Designing a minibinder against a PqqD family protein

The surface this binder covers, on a PqqD family protein from Hyphomicrobiales, is a group of strands and loops with helices alongside. Exposed backbone and hydrophobic side chains lie among several acidic residues.

Target sequence: MSVGEDFANSVYSLSEQTSLQALGEDEGGVLLKLESGEIYTINDTACAFLANLDGHRNVRDCIGPILADFDVDEATLLSDLEELVVELEAESLVTKS

Starting binder, 63 residues: QNFDDDFVDGFMARFAGNAEESLAYLERRIRRAHRRGKVKAERALIVAFNLMLEHYLAYLASQ

A model of the two together, with the target as the first chain:
């Protein structure tokens, strides 16, 4: 099983005390780490992905609407999102179930 | 201002390192969204500001 397939089958959620605020209008979103008071900014694609994380659906199911909206192939999107999730995990912004 | 531009392949992450810096950043973003007529963004940024402020004030009260 490839790394990309393992990622696609994984389940994530936003960490506790992390708040996502989608800005719309091509403004992307912000992630608030409420206990530390830190803020991260994210683009529209990352925002849409993170908004779908519910701790129950795997990554492949979370990206379905994104594939329809952003006209990108699944393998490319999964590769890009895997890199993003590595960074978000390092900052404790998401957790793997 | 202690902002770092940090981004992973087509995504951009900026952060402020504490609640006071974050509230200042959000206030500037609210003003910018207002000037540009970005109503949804302005409203979402106000929600973000109020959430951060609420937690910051709770932290101060617990000291």
């Amino acid at each position: 099983m490839s790394v990309g397939e393992d990622f696609a089958n994984s389940v994530y959620s936003l960490s506790e005390q992390t708040s996502l605020q989608a800005l719309g209008e091509d403004e992307g979103g912000v992630l608030l780490k409420l206990e530390s008071g830190e803020i991260y900014t994210i683009n529209d694609t990352a925002c849409a992905f993170l908004a779908n994380l519910d701790g129950h659906r795997n990554v492949r199911d979370c990206i379905g609407p994104i594939l329809a909206d952003f006209d990108v192939d699944e393998a490319t999107l999964l590769s890009d999102l895997e890199e993003l999730v590595v960074e978000l995990e390092a900052e404790s912004l998401v957790t793997k179930s | 201002q202690n902002f770092d531009d940090d981004f992973v392949d087509g995504f951009m992450a900026r952060f402020a390192g504490n609640a006071e810096e974050s509230l200042a950043y959000l206030e500037r973003r609210i003003r910018r969204a207002h000037r540009r007529g970005k109503v949804k963004a302005e409203r979402a940024l106000i929600v973000a500001f109020n959430l951060m402020l609420e937690h910051y004030l709770a932290y101060l009260a617990s000291q």

Every structure and binding outcome here is a computational prediction, not a measurement.

The binder begins with strand 1 paired to the backbone of target Ile39 and Thr41. Its helix 1 meets the target's helices, helix 2 rests on target Ile39, and helix 3 spans target Leu23, Leu32 and Leu34. Each variant edits the baseline, the best binder so far.

If you try M12I+A19F, what do you expect for binding?

Result: A predicted improvement. Binder Met12, in strand 1, only grazes the target, whereas isoleucine packs against target Tyr40, Ile42, Leu84 and Leu88. In helix 2, Phe19 covers target Glu35, Ser36 and Gly37, which alanine hardly reaches. Both plausibly bury more surface, and the branched isoleucine also suits a strand, but their contributions cannot be separated. This variant becomes the baseline.

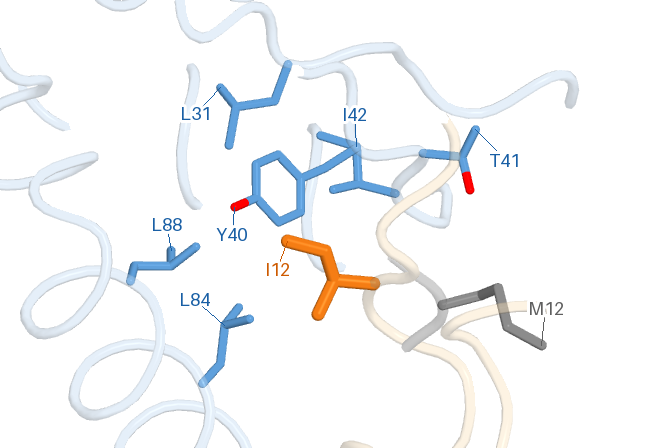
M12I beside target Tyr40, Ile42, Leu84 and Leu88, with the old side chain gray, the new one orange and target residues blue. Only one of the repeated predictions is pictured each time, with dashes for its possible hydrogen bonds; the text follows the consensus of the predictions, so the two can differ.

Would G10M+F11Y hurt how the binder sticks to the target?

Result: No, the prediction shows no real effect. In helix 1, Met10 gains packing on target Thr45, Ala46, Leu81 and Leu84. Tyr11 still touches target Asn43 but gives up phenylalanine's backbone bond there and its packing on Ala46 and Leu84. One position seems to take over from its neighbor.

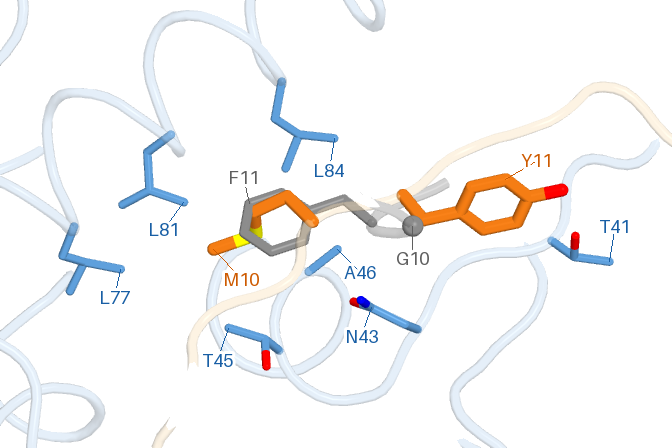
G10M+F11Y near target Asn43, Thr45, Ala46, Leu81 and Leu84.

True or false: A13L+F19L would boost affinity.

Result: False; predicted affinity falls sharply. In strand 1, Leu13 packs on target Tyr40 but loses alanine's backbone bond to target Thr41, and binder Ile12 leaves target Tyr40 and Ile42. Leu19 retains only Gly37 of the target patch under the old ring. Disturbed strand pairing is a plausible cause, though either edit could be responsible.

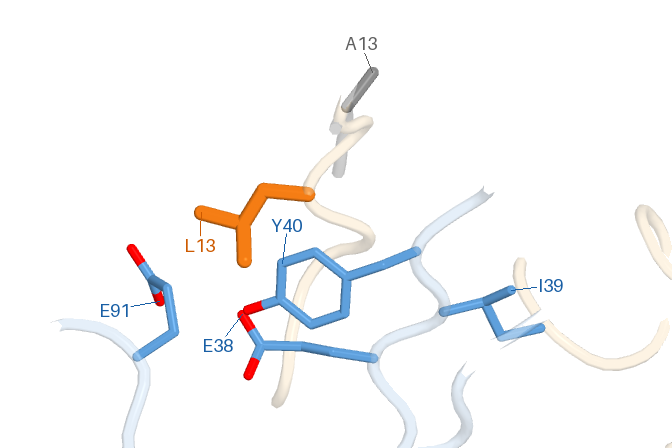
A13L near target Glu38, Ile39 and Tyr40, with the old binder laid onto the new pose.

What would you anticipate from F15Q+V39E?

Result: Binding is predicted to improve. Gln15 keeps the strand's backbone bond to target Ile39 and adds both packing and a hydrogen bond with target Thr41, whose hydroxyl suits an amide partner. Binder position 39, in helix 3, makes no steady contact as valine or glutamate. Gln15 offers the more visible explanation, but neither edit is tested alone. Both join the baseline.

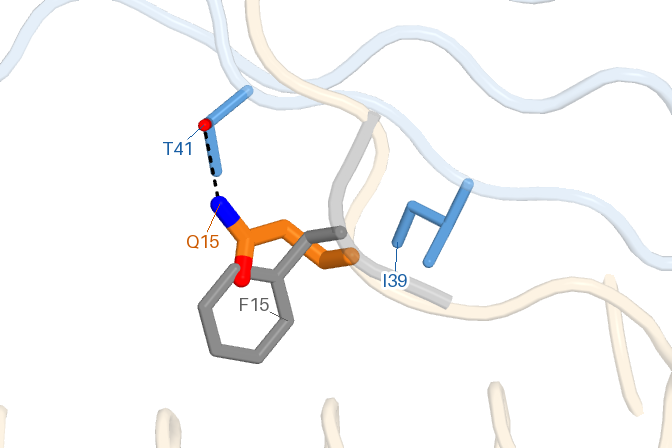
F15Q beside target Ile39 and Thr41.

Would A13I+L45Y weaken binding?

Result: No, it is expected to stay about level. Ile13 preserves the backbone bond to target Thr41, so a larger side chain can fit this strand position. In helix 3, Tyr45 packs on target Leu23 just as leucine does, and its ring finds no new partner.

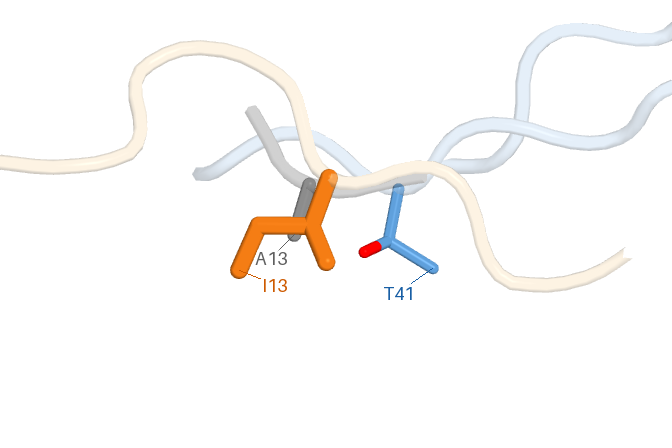
A13I beside target Thr41.

True or false: F7L+K40Y would raise affinity.

Result: False; computed affinity holds level. Shortening Phe7 to leucine removes a helix 1 contact with target Glu83. In helix 3, Tyr40 of the binder packs on target Leu23 and Gly24, where lysine makes little contact, but binder Ala41 loses its backbone bond to target Leu23. The gains and losses may cancel.

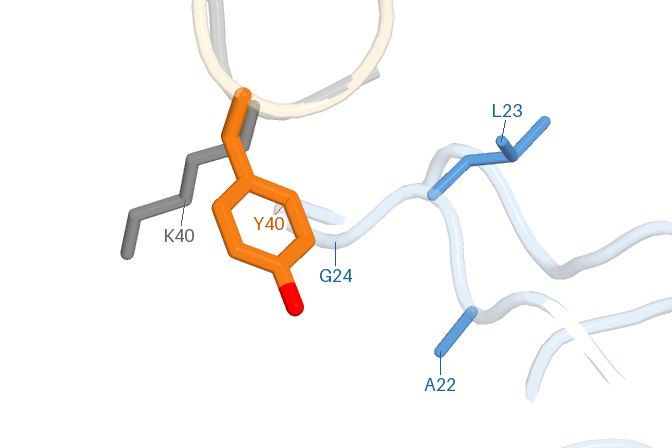
K40Y beside target Ala22, Leu23 and Gly24.

If you try Q15M+F19H, what happens to binding?

Result: Essentially no predicted change. Met15 keeps the backbone pairing and the packing on target Thr41 without glutamine's side-chain hydrogen bond, which suggests that bond is dispensable. His19 covers less of the target loop than phenylalanine, but stays on Ser36 and Gly37 and hydrogen-bonds to the backbone of target Leu34.

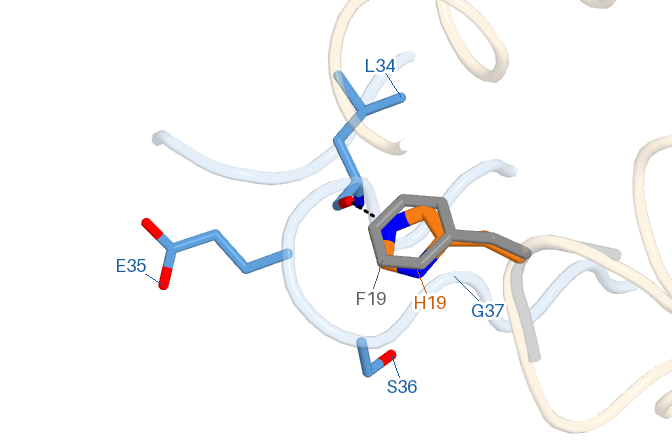
F19H against target Leu34, Glu35, Ser36 and Gly37.

Would R14M+R29K loosen the binder's hold?

Result: No, the modelled hold is much the same. Binder Arg14, in strand 1, forms salt bridges with target Glu38 and Glu91 and a hydrogen bond to target Tyr40. Methionine gives these up and simply packs on Glu38 and Tyr40. Exposed salt bridges often earn little because water competes for the charges. Position 29, in helix 2, goes from marginal contact to none that lasts.

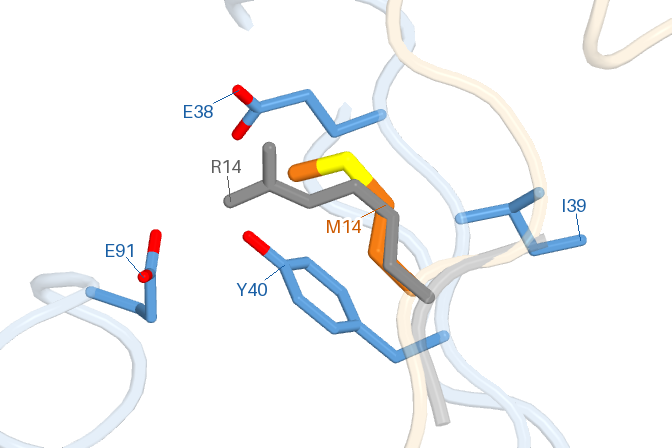
R14M among target Glu38, Tyr40 and Glu91.

True or false: F7R+S22D would strengthen binding.

Result: False; predicted binding is far weaker. Arg7 leaves target Glu83 for Thr76 and a salt bridge with Asp80, while binder Phe11 loses packing on target Asn43 and Asp80. In helix 2, Asp22 loses serine's hydrogen bond to the backbone of target Gly37. A carboxylate cannot donate that bond and is costly to bury beside target Ile39, though the rearranged helix 1 may also contribute.

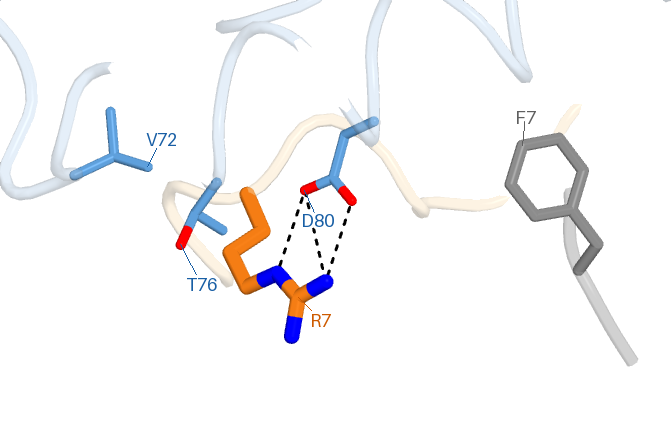
F7R near target Val72, Thr76 and Asp80, with the old binder laid onto the new pose.

What outcome would you expect from A16I+M52D?

Result: A large predicted decline. Ile16 keeps alanine's backbone bond to target Ile39. In helix 3, Met52 lies across target Leu32, Leu34 and Gly37, but aspartate reaches only Leu32. Putting a charge against these leucines is a likely cost. Binder Arg14 also loses its salt bridges, and a share for Ile16 cannot be excluded.

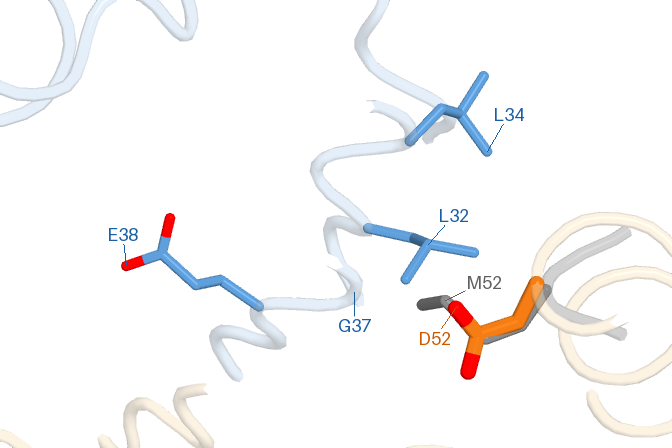
M52D near target Leu32, Leu34 and Gly37.

Would F11G+N18S hurt binding?

Result: No, it likely has no real effect, by prediction. Glycine loses Phe11's packing on target Asn43, Asp80 and Leu84, along with the backbone bond to Asn43. Binder loop position 18 only brushes target Ser36 and Gly37 either way. Binder Ile12 trades target Leu84 for Leu88, but the contacts do not explain why removing a whole ring costs so little.

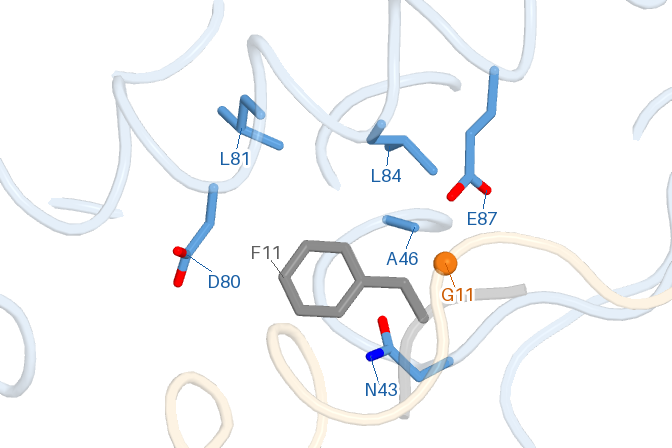
F11G near target Asn43, Asp80 and Leu84.

True or false: N18Q+A44S would increase affinity.

Result: False; modelled affinity stays level. Gln18 remains at the fringe of the interface. In helix 3, Ser44 keeps alanine's packing on target Leu23 and adds a hydrogen bond to the backbone of target Ala22. That bond may merely replace one to water.

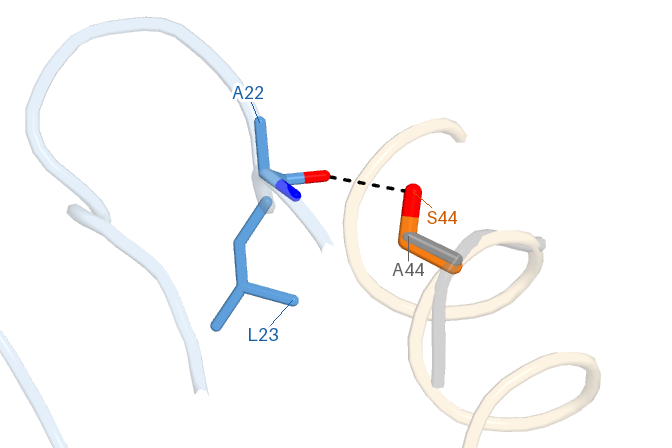
A44S beside target Ala22 and Leu23.

If you try F11S+H55K, how does the binder fare?

Result: Predicted binding is essentially unchanged. Ser11 keeps the backbone bond to target Asn43 while shedding the ring's packing, again suggesting that this position needs no bulk. In helix 3, Lys55 packs on target Leu34 as histidine does, and adds a hydrogen bond to target Gln17.

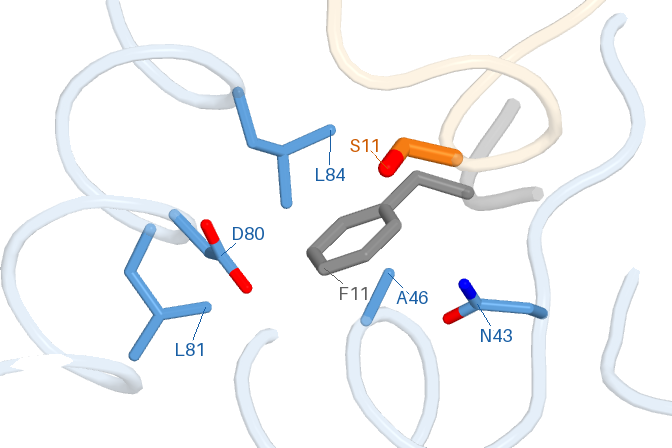
F11S near target Asn43, Asp80 and Leu84.

Would F19Y+A48R harm binding?

Result: Yes, it is predicted to hurt. Tyr19 stays on the target loop and hydrogen-bonds to the backbone of Leu34 and Glu35. In helix 3, Arg48 keeps alanine's contact with target Leu32 and reaches target Ser19 and Gln21. Yet binder Ala41 loses its backbone bond to target Leu23, and binder Ala44 its packing there. The long arginine may wedge the helix away, although its effect is not isolated.

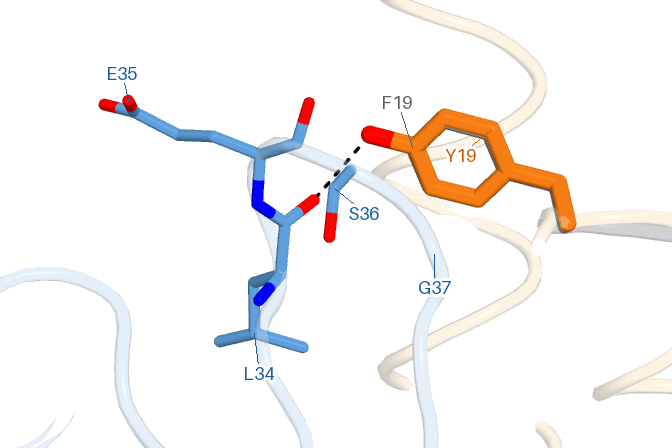
F19Y against target Leu34, Glu35, Ser36 and Gly37.

True or false: A13H+M52L would improve affinity.

Result: False; computed affinity is about the same. His13 retains the backbone bond to target Thr41. Leu52 only skims target Leu32, Leu34 and Gly37, where methionine packs. Since looser contact is tolerated here, the earlier decline with Asp52 may owe more to charge, or to its companion edit, than to lost packing.

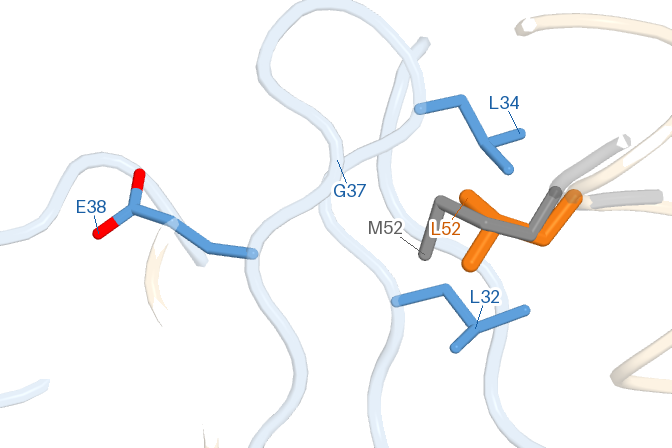
M52L near target Leu32, Leu34 and Gly37.

What would you anticipate from F7M+L45F?

Result: Essentially no change is predicted. Met7 drops phenylalanine's contact with target Glu83, as leucine does, so that contact appears to matter little. Phe45 takes over leucine's packing on target Leu23, which seems to accept either aliphatic or aromatic partners.

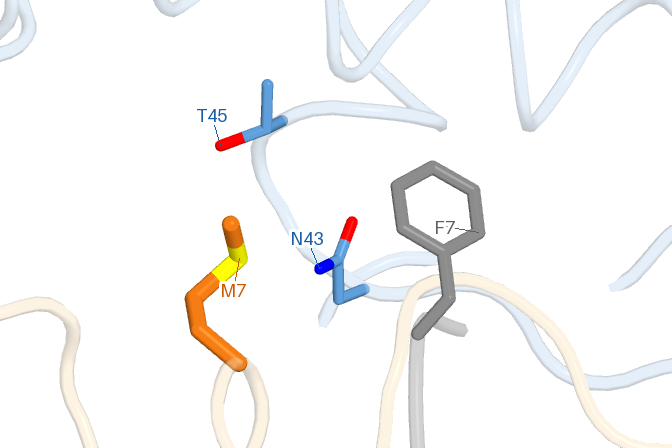
F7M near target Asn43 and Thr45, with the old binder laid onto the new pose.

Would Q1M+R14L weaken the interaction?

Result: No, the prediction barely moves. At the binder's tip, Met1 loses glutamine's hydrogen bond to target Glu91. Leu14 replaces arginine's polar contacts with packing on target Glu38 and Tyr40. As with methionine, covering the tyrosine seems sufficient.

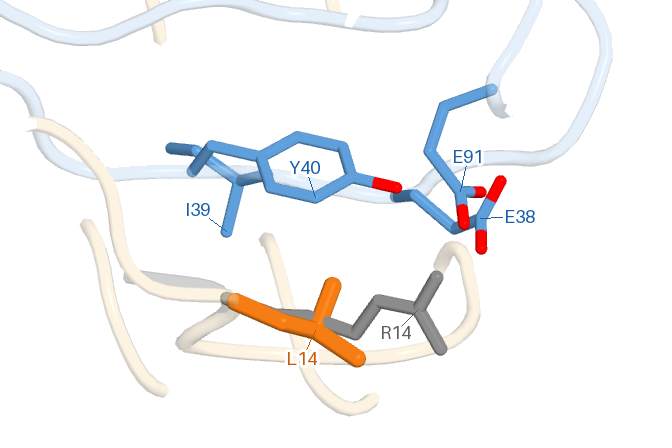
R14L among target Glu38, Tyr40 and Glu91.

True or false: K40W+A48L would boost affinity.

Result: False; predicted affinity goes down. Trp40, like lysine, scarcely meets target Leu23. Leu48 extends alanine's packing from target Leu32 to Gln21 and Val30, but binder Ala41 and Ala44 lose the same contacts with target Leu23 as in the Arg48 variant. Chemically different side chains giving the same pattern point to size at position 48, though both come with a second edit.

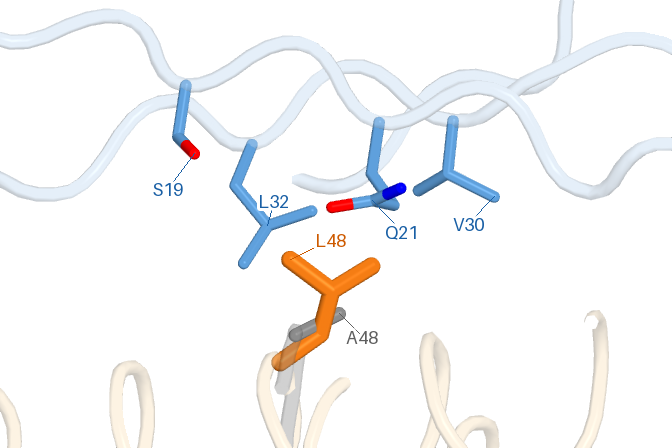
A48L among target Ser19, Gln21, Val30 and Leu32.

If you try F11Y+L51N, what do you expect?

Result: Modelled binding stays about where it is. Tyr11 keeps its backbone bond and packing with target Asn43 but leaves Asp80 and Leu84. In helix 3, Asn51 hydrogen-bonds to target Ser19 and packs on Leu34, both only grazed by leucine, while binder Met52 loses target Leu34. The exchange appears roughly even.

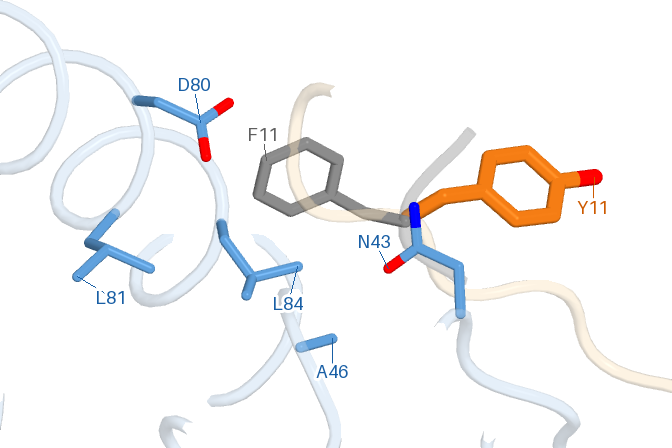
F11Y near target Asn43, Asp80 and Leu84.

The best design overall carries M12I+A19F+F15Q+V39E. It is predicted to bind far better than the start, with a confidently modelled interface.

Final binder: QNFDDDFVDGFIARQAGNFEESLAYLERRIRRAHRRGKEKAERALIVAFNLMLEHYLAYLASQ

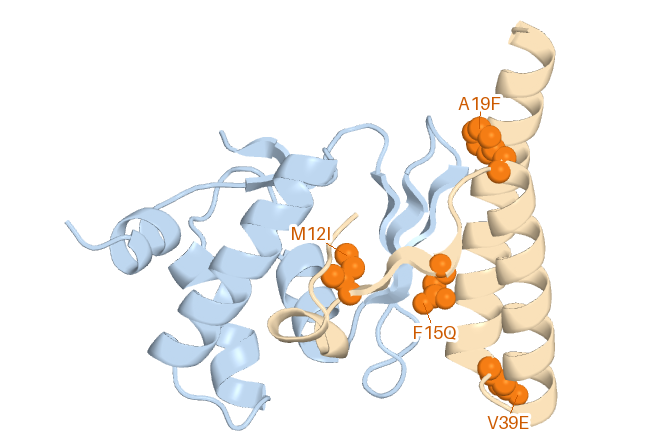
The whole final complex, with the target pale blue, the binder pale orange and the side chains that differ from the start as orange spheres.

What does this target want from a binder? The predictions favor a strand paired with target Ile39 and Thr41 through the backbone of binder positions 13, 15 and 16. Along it, they favor a branched hydrophobic residue at 12, facing target Tyr40, Ile42 and Leu84, and glutamine or methionine at 15 to cover target Thr41. Binder position 14 can lie on target Tyr40 with or without a charge.

In helix 2, the predictions favor phenylalanine at 19, or histidine in its place, over target Ser36 and Gly37, and serine at 22 to bond with the backbone of Gly37. In helix 3, they favor a small residue at 48, a hydrophobic one at 45 against target Leu23, and methionine or leucine at 52 by target Leu32 and Leu34. Binder position 11 tolerates anything tried, from glycine to tyrosine.

The predictions disfavor bulk at binder position 48, aspartate at 22 or 52, and changes that break the strand pairing, though each warning comes from paired edits. Extra hydrogen bonds and salt bridges at the rim bring no reliable predicted gain, so the designs favored are those that add packing while keeping the strand and helix 3 seated.